User: A phenylalanine just after the first methionine, in a loop apart from the site's other aromatic residues, stands out on this target, a cold-shock protein from Pseudomonadota. These are the sequences.

Target: MFAGIEPEPVIEEEPVDQQPQSDKPVGANNGVVKWFSTDKGYGFIQDDDGSEVFVHFRSIVGEGRRILREGQNVTFDVVTSDKGPQADNVRGA

Starting nanobody: EVQLVESGGGLVQAGESLRLSCAASGSISRIHAAGWYRQPPGKQREGVAAIAGDTYIEYAESVKGRFAISKANAKNTVYLQMNSLRPEDTAVYYCKVEIKRGDYWGQGTQVTVSS

Backbone model:
């Protein structure tokens, strides 16, 4: 994100309900990674309808590295936060 | 080469509105994220608003409810609508865009709000 503004987790500081974790079902959306910065820890997935959806590295599911590569096909969910929709449950397809 | 052209600044009275524009030109495919920063007189530059992707938006607490950031992908342009302006909003405003090649900053545009 921009300098001086820290990314916040998808869930609130005091979640009432537990948010879904890495064992969630495969996401309902398909997309292609347009850009991902390992230095910034975030990037963007282009949805099938052409919209770009923000993805933070914490939302990437996996046992290894939490990074994405330009051109990588992914599945994901779109979750709503107080800052708007973003990608969650992001998995390589 | 990527260039940013900022416009829309100027002198206004408190309570009025301004709309800043930041147009990116050159070899770019899409602005992935963008933001507005400002430097008040005698102070350090501070973040004002940011948009990531098409819908993820953050604002500084001091401008929430008064300012709105948006991005027009087809025009490679980022906007900042500034409503209910106050004298403390007086600053040089800078746009920053994030594209595949890297981050780029505009030259700054002066906004002055008189009481």
């Amino acid at each position: 994100m921009f300098a001086g503004i820290e990314p916040e987790p998808v869930i609130e500081e005091e979640p009432v309900d537990q948010q879904p974790q890495s064992d969630k079902p495969v996401g309902a959306n398909n997309g292609v990674v347009k850009w991902f910065s390992t230095d910034k820890g975030y990037g963007f997935i282009q949805d099938d309808d052409g919209s770009e959806v923000f993805v933070h590295f914490r939302s990437i599911v996996g046992e290894g590295r939490r990074i994405l590569r330009e051109g990588q096909n992914v599945t994901f969910d779109v979750v709503t936060s107080d800052k708007g929709p973003q990608a969650d449950n992001v998995r390589g397809a | 080469e990527v260039q940013l052209v900022e416009s829309g600044g100027g002198l206004v009275q408190a309570g009025e509105s301004l709309r800043l524009s930041c147009a990116a030109s050159g070899s770019i495919s899409r602005i992935h994220a963008a933001g507005w920063y400002r430097q008040p007189p005698g102070k350090q530059r501070e973040g004002v608003a940011a948009i990531a992707g098409d819908t993820y938006i953050e604002y500084a607490e001091s401008v929430k409810g008064r300012f709105a950031i948006s991005k027009a992908n087809a025009k490679n342009t980022v906007y900042l609508q500034m409503n209910s302006l106050r004298p403390e909003d007086t600053a040089v405003y800078y746009c920053k865009v994030e594209i595949k090649r890297g981050d780029y900053w505009g030259q700054g545009t002066q906004v002055t709000v008189s009481s």

How do they meet?

Model: That residue, target F2, lies against binder A33, Y37, A50 and E98. The target's strands offer W35, Y42, F44 and F54, flanked by charged K40, E52 and K83. Numbering is sequential along each chain, with no antibody scheme. All structures and binding effects here are computed estimates, untested by experiment.

User: Each step mutates the parent sequence, the best binder design so far. What do G53P and D54P do in CDR2?

Model: Predicted binding is weaker, and no reliable pose emerges. Binder G53 only grazes target F44 and E52, but D54 hydrogen-bonds to the backbone of target E52. Proline lacks an amide hydrogen and restricts the backbone, so a pair may distort this turn.

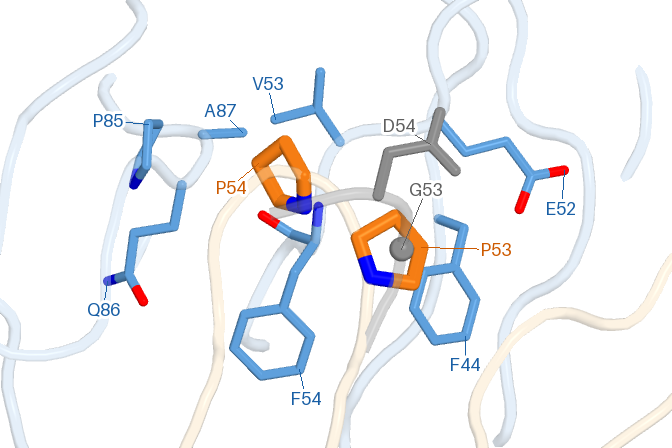
G53P and D54P overlaid on the parent pose near target F44, E52 and F54, with old side chains gray, new ones orange and target residues blue. Throughout, dashed lines are the polar contacts of just the one model drawn; a bond that most other predictions lack is treated as absent in the text.

User: What about D54F with E98Y in CDR3?

Model: The pair underperforms in silico, leaving the pose uncertain. Besides changing D54, it removes binder E98, which rests against target F2, forms a salt bridge with K40 and hydrogen-bonds to Y42. Tyrosine cannot replace that charge, though either mutation could be responsible.

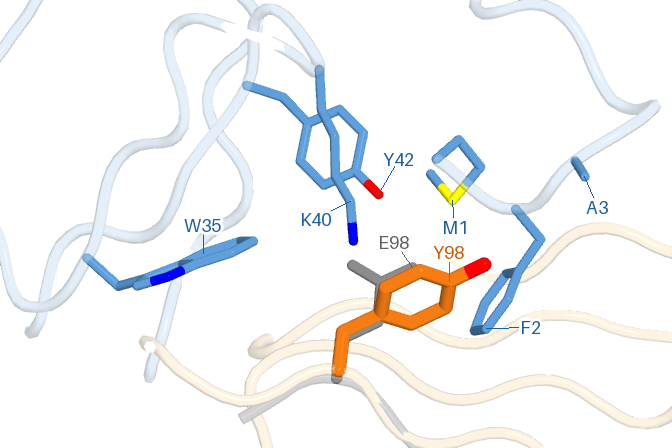
E98Y overlaid on the parent pose near target F2, K40 and Y42.

User: And I57Y with D103A?

Model: This is a poorer predicted binder, with no dependable placement. Binder I57 in CDR2 bonds to target K83 through the backbone, which tyrosine could also do. Alanine in CDR3 cannot keep D103's salt bridge to target K40, a plausible but unisolated cause.

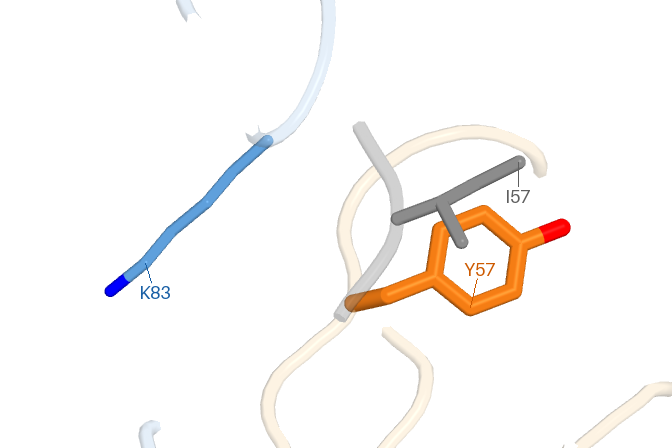
I57Y beside target K83.

User: How does I57E with K96I fare?

Model: The modelled interaction gets weaker, and the pose is unresolved. Binder K96 in CDR3 sits near target K40, so isoleucine should relieve a repulsion. Any such benefit may be outweighed by the acid at 57, or the lysine may itself be useful.

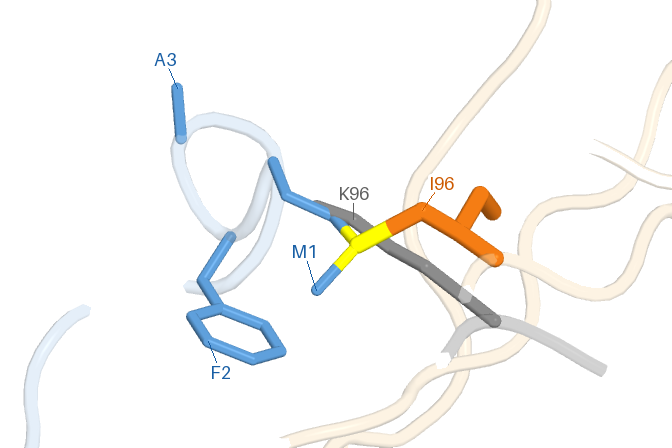
K96I near target M1, F2 and A3.

User: What happens with T55L and E58D in CDR2?

Model: Predicted binding is stronger, and both mutations enter the parent sequence. Binder L55 gives up threonine's hydrogen bond to the backbone of target P85 but still lies against that proline, a suitable nonpolar partner. The shorter D58 keeps the salt bridge to target K83 and touches F2 in place of I5. Their separate contributions are unclear.

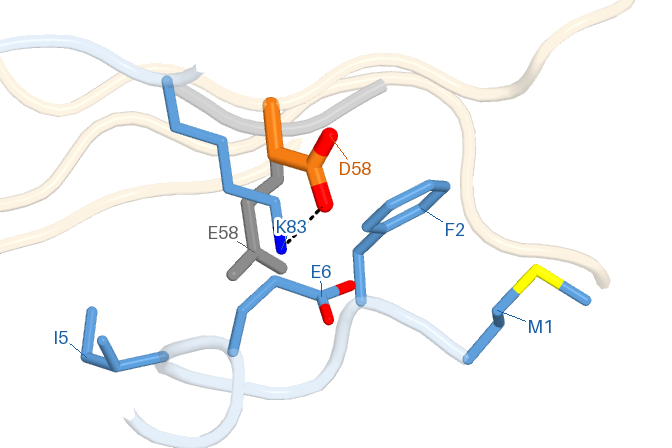
E58D near target F2, I5 and K83.

User: What about A52Y and I57F in the same loop?

Model: The modelled interaction gets much stronger, so both are carried forward. Binder A52 touches target I5, F44 and F54, whereas Y52 meets Y42 and F54, and F57 keeps the backbone bond to K83. The pose shifts: binder A33 reaches target Y42 and Y56 reaches G84, while R30's packing and hydrogen bonds from H32 and D54 are lost at target E52. A ring among the target's aromatics may more than repay those losses, although the mutations come as a pair.

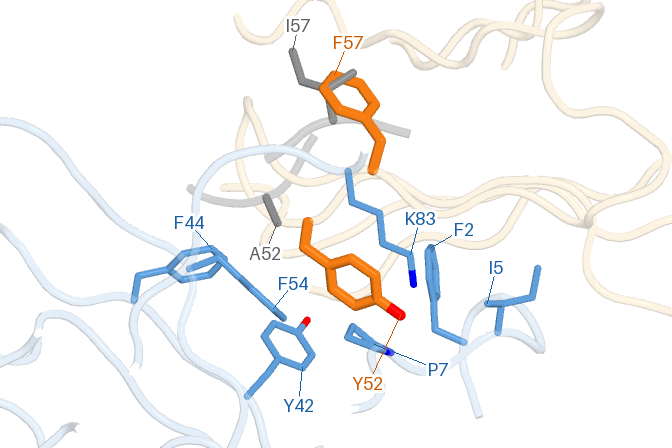
A52Y and I57F with target Y42, F44, F54 and K83.

User: How about A33R in CDR1 with E98D?

Model: Together they are computed to be highly unfavorable, and no convincing pose remains. Binder A33 fits against target F2 and Y42, where arginine may be too large. Aspartate keeps E98's charge but may fall short of target K40 and Y42.

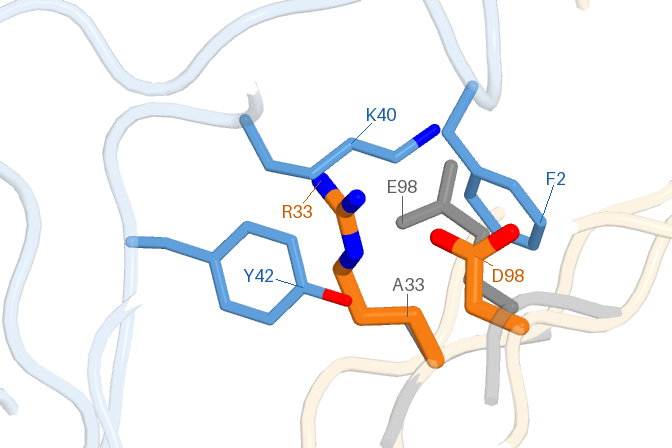
A33R and E98D overlaid on the parent pose near target F2, K40 and Y42.

User: What does H32Y do alone?

Model: It underperforms in silico. Binder H32 in CDR1 nestles against target W35, Y42 and F44, and tyrosine loses Y42. Binder K100 gains contact with target W35 and a salt bridge to E70, evidently without compensating. The smaller ring seems to fit this cluster better.

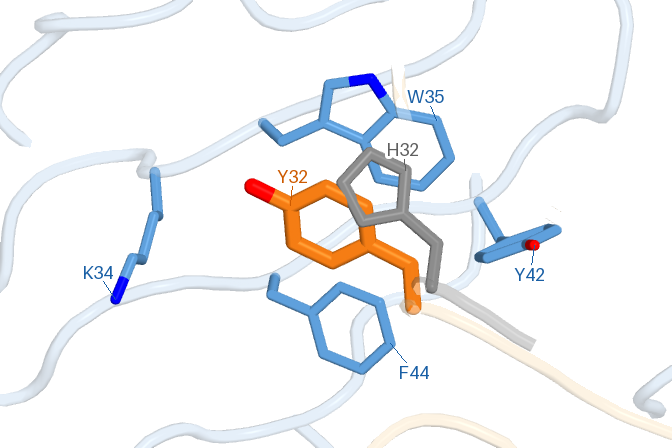
H32Y among target W35, Y42 and F44.

User: And V97L in CDR3?

Model: It is a better predicted binder and becomes the parent sequence. Neither valine nor leucine touches the target consistently, though binder R30 gains contact with target F44. Leucine may adjust the nanobody's own packing, but the contacts do not establish why it helps.

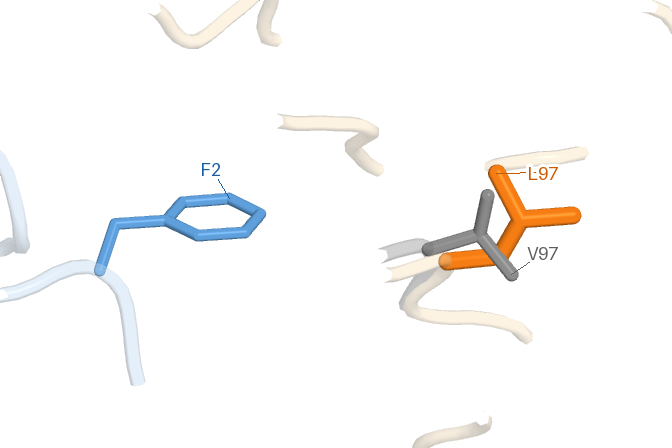
V97L with target F2.

User: What comes of R30Q in CDR1 with Y56N in CDR2?

Model: Predicted binding is weaker. Binder Q30 replaces a repulsion from target K34 with a hydrogen bond, but gives up F44 and a salt bridge to E52. Binder Y56 spans target F54, K83, G84 and Q86; asparagine keeps F54 and bonds to the backbone of K83 and P85. Binder Y52 gains target F44, while H32 loses both Y42 and F44. The new hydrogen bonds apparently do not repay these losses.

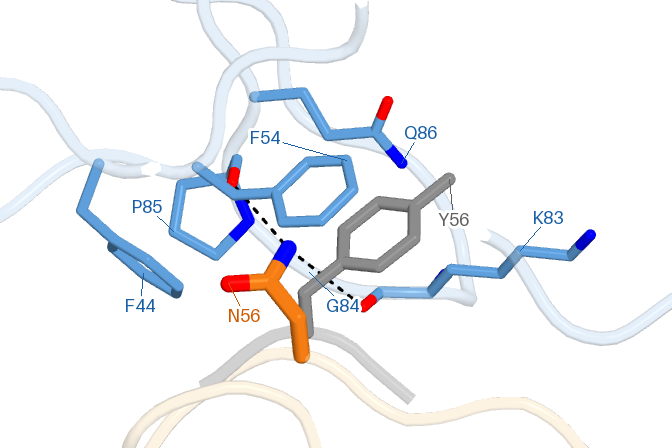
Y56N near target F54, K83, G84, P85 and Q86.

User: What about R30Y by itself?

Model: The mutation is computed to be unfavorable. Tyrosine only brushes target E52, losing arginine's salt bridge there and its contact with F44. A long, positive side chain seems worth having despite nearby target K34.

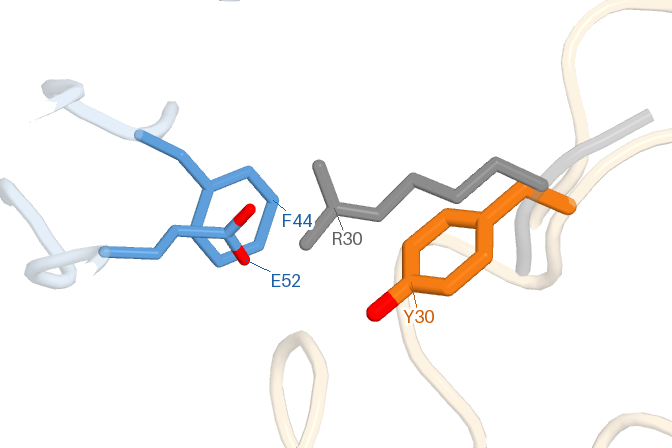
R30Y near target F44 and E52.

User: How do Y56F and F57I compare with the parent sequence?

Model: Predicted binding is essentially unchanged, and the parent sequence stays. Binder F56 covers the same target residues as tyrosine, and I57 keeps the backbone bond to target K83. The hydroxyl at 56 therefore looks dispensable. Tolerating isoleucine again also hints that A52Y supplies most of the earlier gain, though Y56F complicates that comparison.

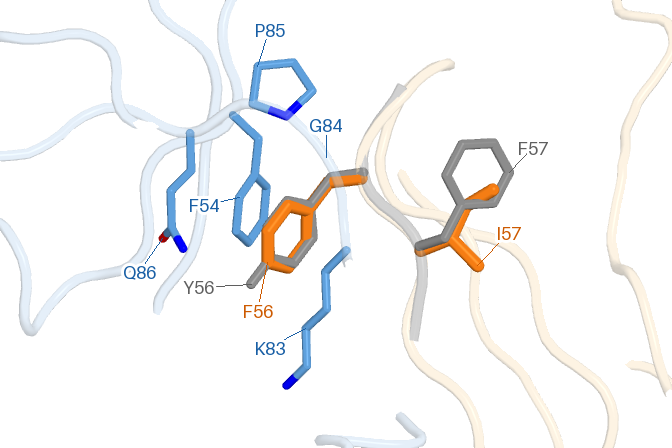
Y56F and F57I near target F54, K83, G84 and Q86.

User: What does H32M do?

Model: The modelled interaction gets far weaker. Methionine retains target W35 and F44 but loses Y42, and binder R30 comes away from F44. A flexible chain seems a poor substitute for histidine's compact, flat ring.

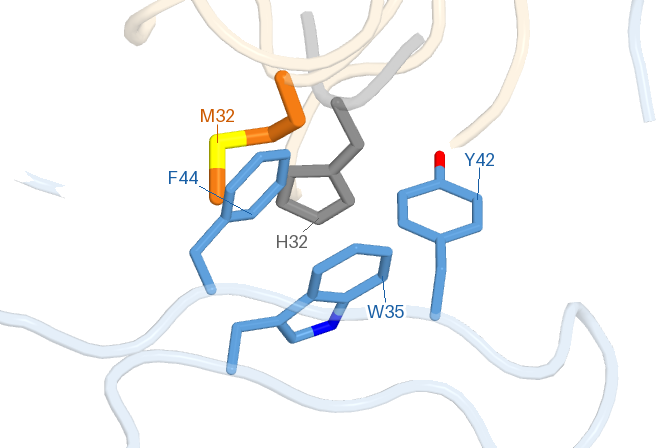
H32M among target W35, Y42 and F44.

User: And F57E?

Model: It is a much poorer predicted binder. The backbone bond to target K83 survives, so the contacts do not explain the drop. Glutamate might unsettle CDR2 or add unwelcome charge near the target's acidic N-terminal stretch. It may also contribute to the result for I57E with K96I.

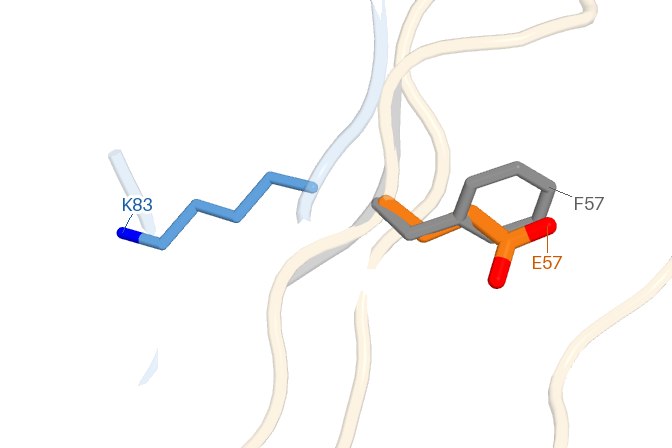
F57E beside target K83.

User: What about H32V with L55N?

Model: This step underperforms badly in silico. Binder V32 reaches only target W35, and R30 loses F44, although K100 gains a salt bridge to target E70. Binder N55 still lies against target P85. The other substitutions at 32 make valine the likelier cause, without clearing asparagine.

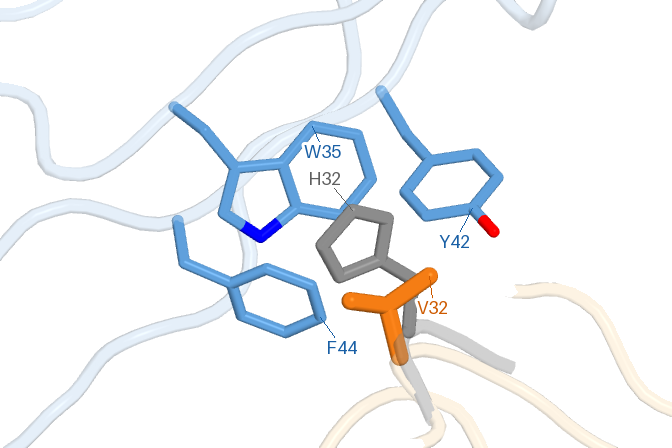
H32V near target W35, Y42 and F44.

User: How does H32Y fare alongside Y52E?

Model: Predicted binding is far weaker, with no trustworthy pose. In the parent sequence, binder Y52 now sits among target F2, P7, Y42 and F54. H32Y alone costs less in an earlier parent, so placing a charge in this largely nonpolar patch probably adds to the damage.

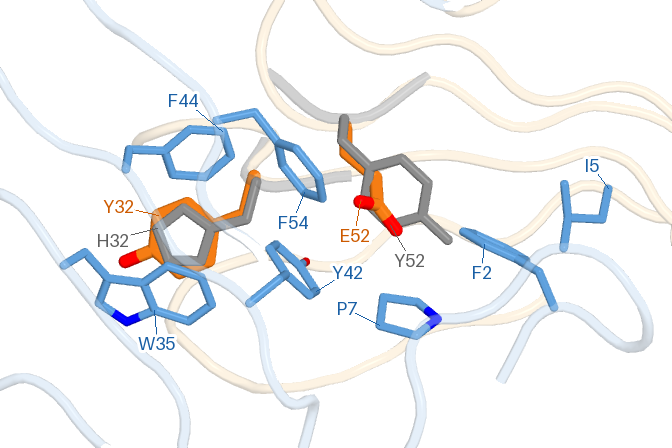
Y52E and H32Y overlaid on the parent pose near target F2, P7, W35, Y42 and F54.

User: What happens with E98L?

Model: It is computed to be very unfavorable, and the binder has no clear placement. Leucine could still touch target F2, but can make neither the salt bridge to K40 nor the hydrogen bond to Y42. This single mutation points to glutamate's carboxylate as an anchor.

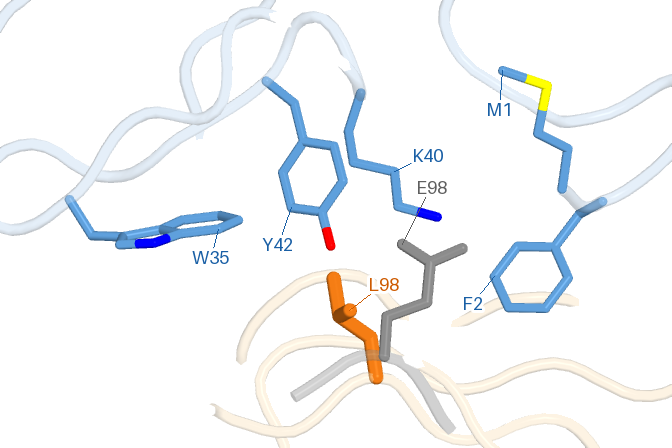
E98L overlaid on the parent pose near target F2, K40 and Y42.

User: And Y56H with E98G?

Model: The modelled interaction gets much weaker, again without a settled pose. Glycine removes the whole side chain serving target F2, K40 and Y42, which could be enough to account for this. Histidine offers a smaller ring to target F54 and Q86, but its own effect cannot be separated.

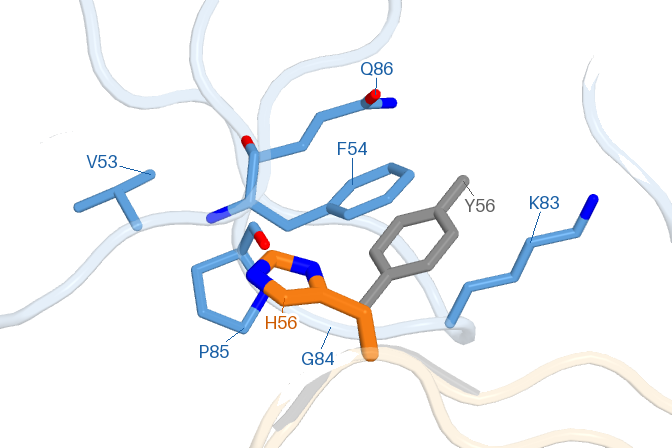
Y56H overlaid on the parent pose near target F54, K83, G84 and Q86.

User: What does L55S do?

Model: It performs about equally in silico, so leucine stays. Serine only skims target K83, G84 and P85, and binder D58 comes near the like-charged target E6. Leucine's contact with P85 thus seems to matter little in this parent sequence.

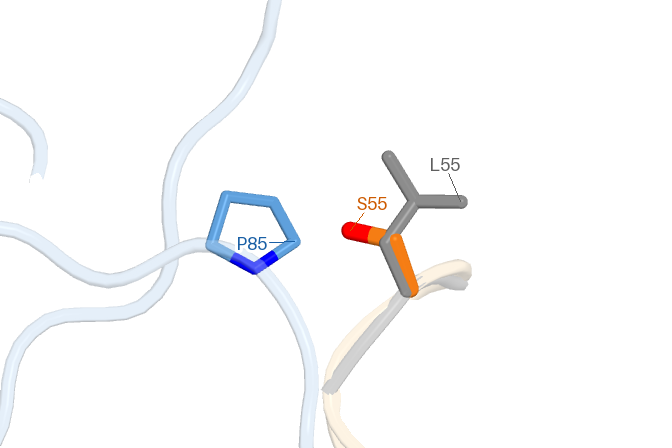
L55S beside target P85.

User: Which design is best overall, and what does this target want?

Model: The best carries A52Y, T55L, I57F, E58D and V97L. It is a far better predicted binder than the start, with a confidently modelled interface.

Final nanobody: EVQLVESGGGLVQAGESLRLSCAASGSISRIHAAGWYRQPPGKQREGVAAIYGDLYFDYAESVKGRFAISKANAKNTVYLQMNSLRPEDTAVYYCKLEIKRGDYWGQGTQVTVSS

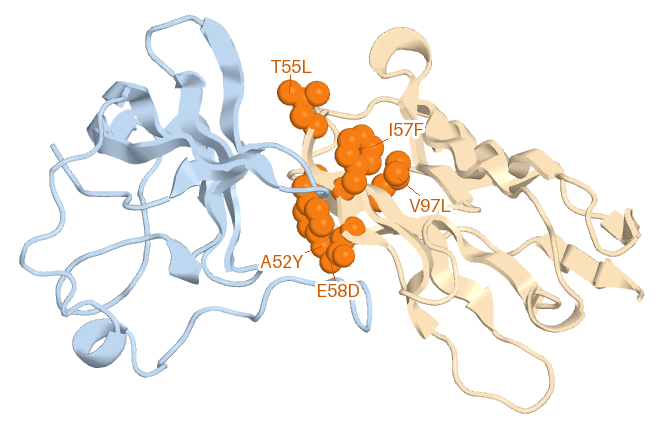
The whole final complex, with the target pale blue, the binder pale orange and side chains that differ from the start as orange spheres.

The predictions favor rings against the target's aromatic face: histidine at binder 32 for W35, Y42 and F44, tyrosine at 52 for F2, P7, Y42 and F54, and tyrosine or phenylalanine at 56 for F54 and the stretch from K83 to Q86. Binder framework Y37 also meets the target's N-terminus, though no step varies it.

Around those rings they favor matched charges: glutamate at binder 98 for target K40 and Y42, and arginine at 30 for target E52. Binder D58 and D103 pair with target K83 and K40, but neither is tested alone. Position 57 suits a hydrophobic side chain while its backbone bonds to K83, 97 prefers leucine to valine, and 55 accepts leucine or serine.

The predictions argue against replacing binder H32, E98 or R30, and against an acid at 57. With less certainty, since these come in pairs, they also disfavor an acid at 52, arginine at 33 and prolines at 53 and 54.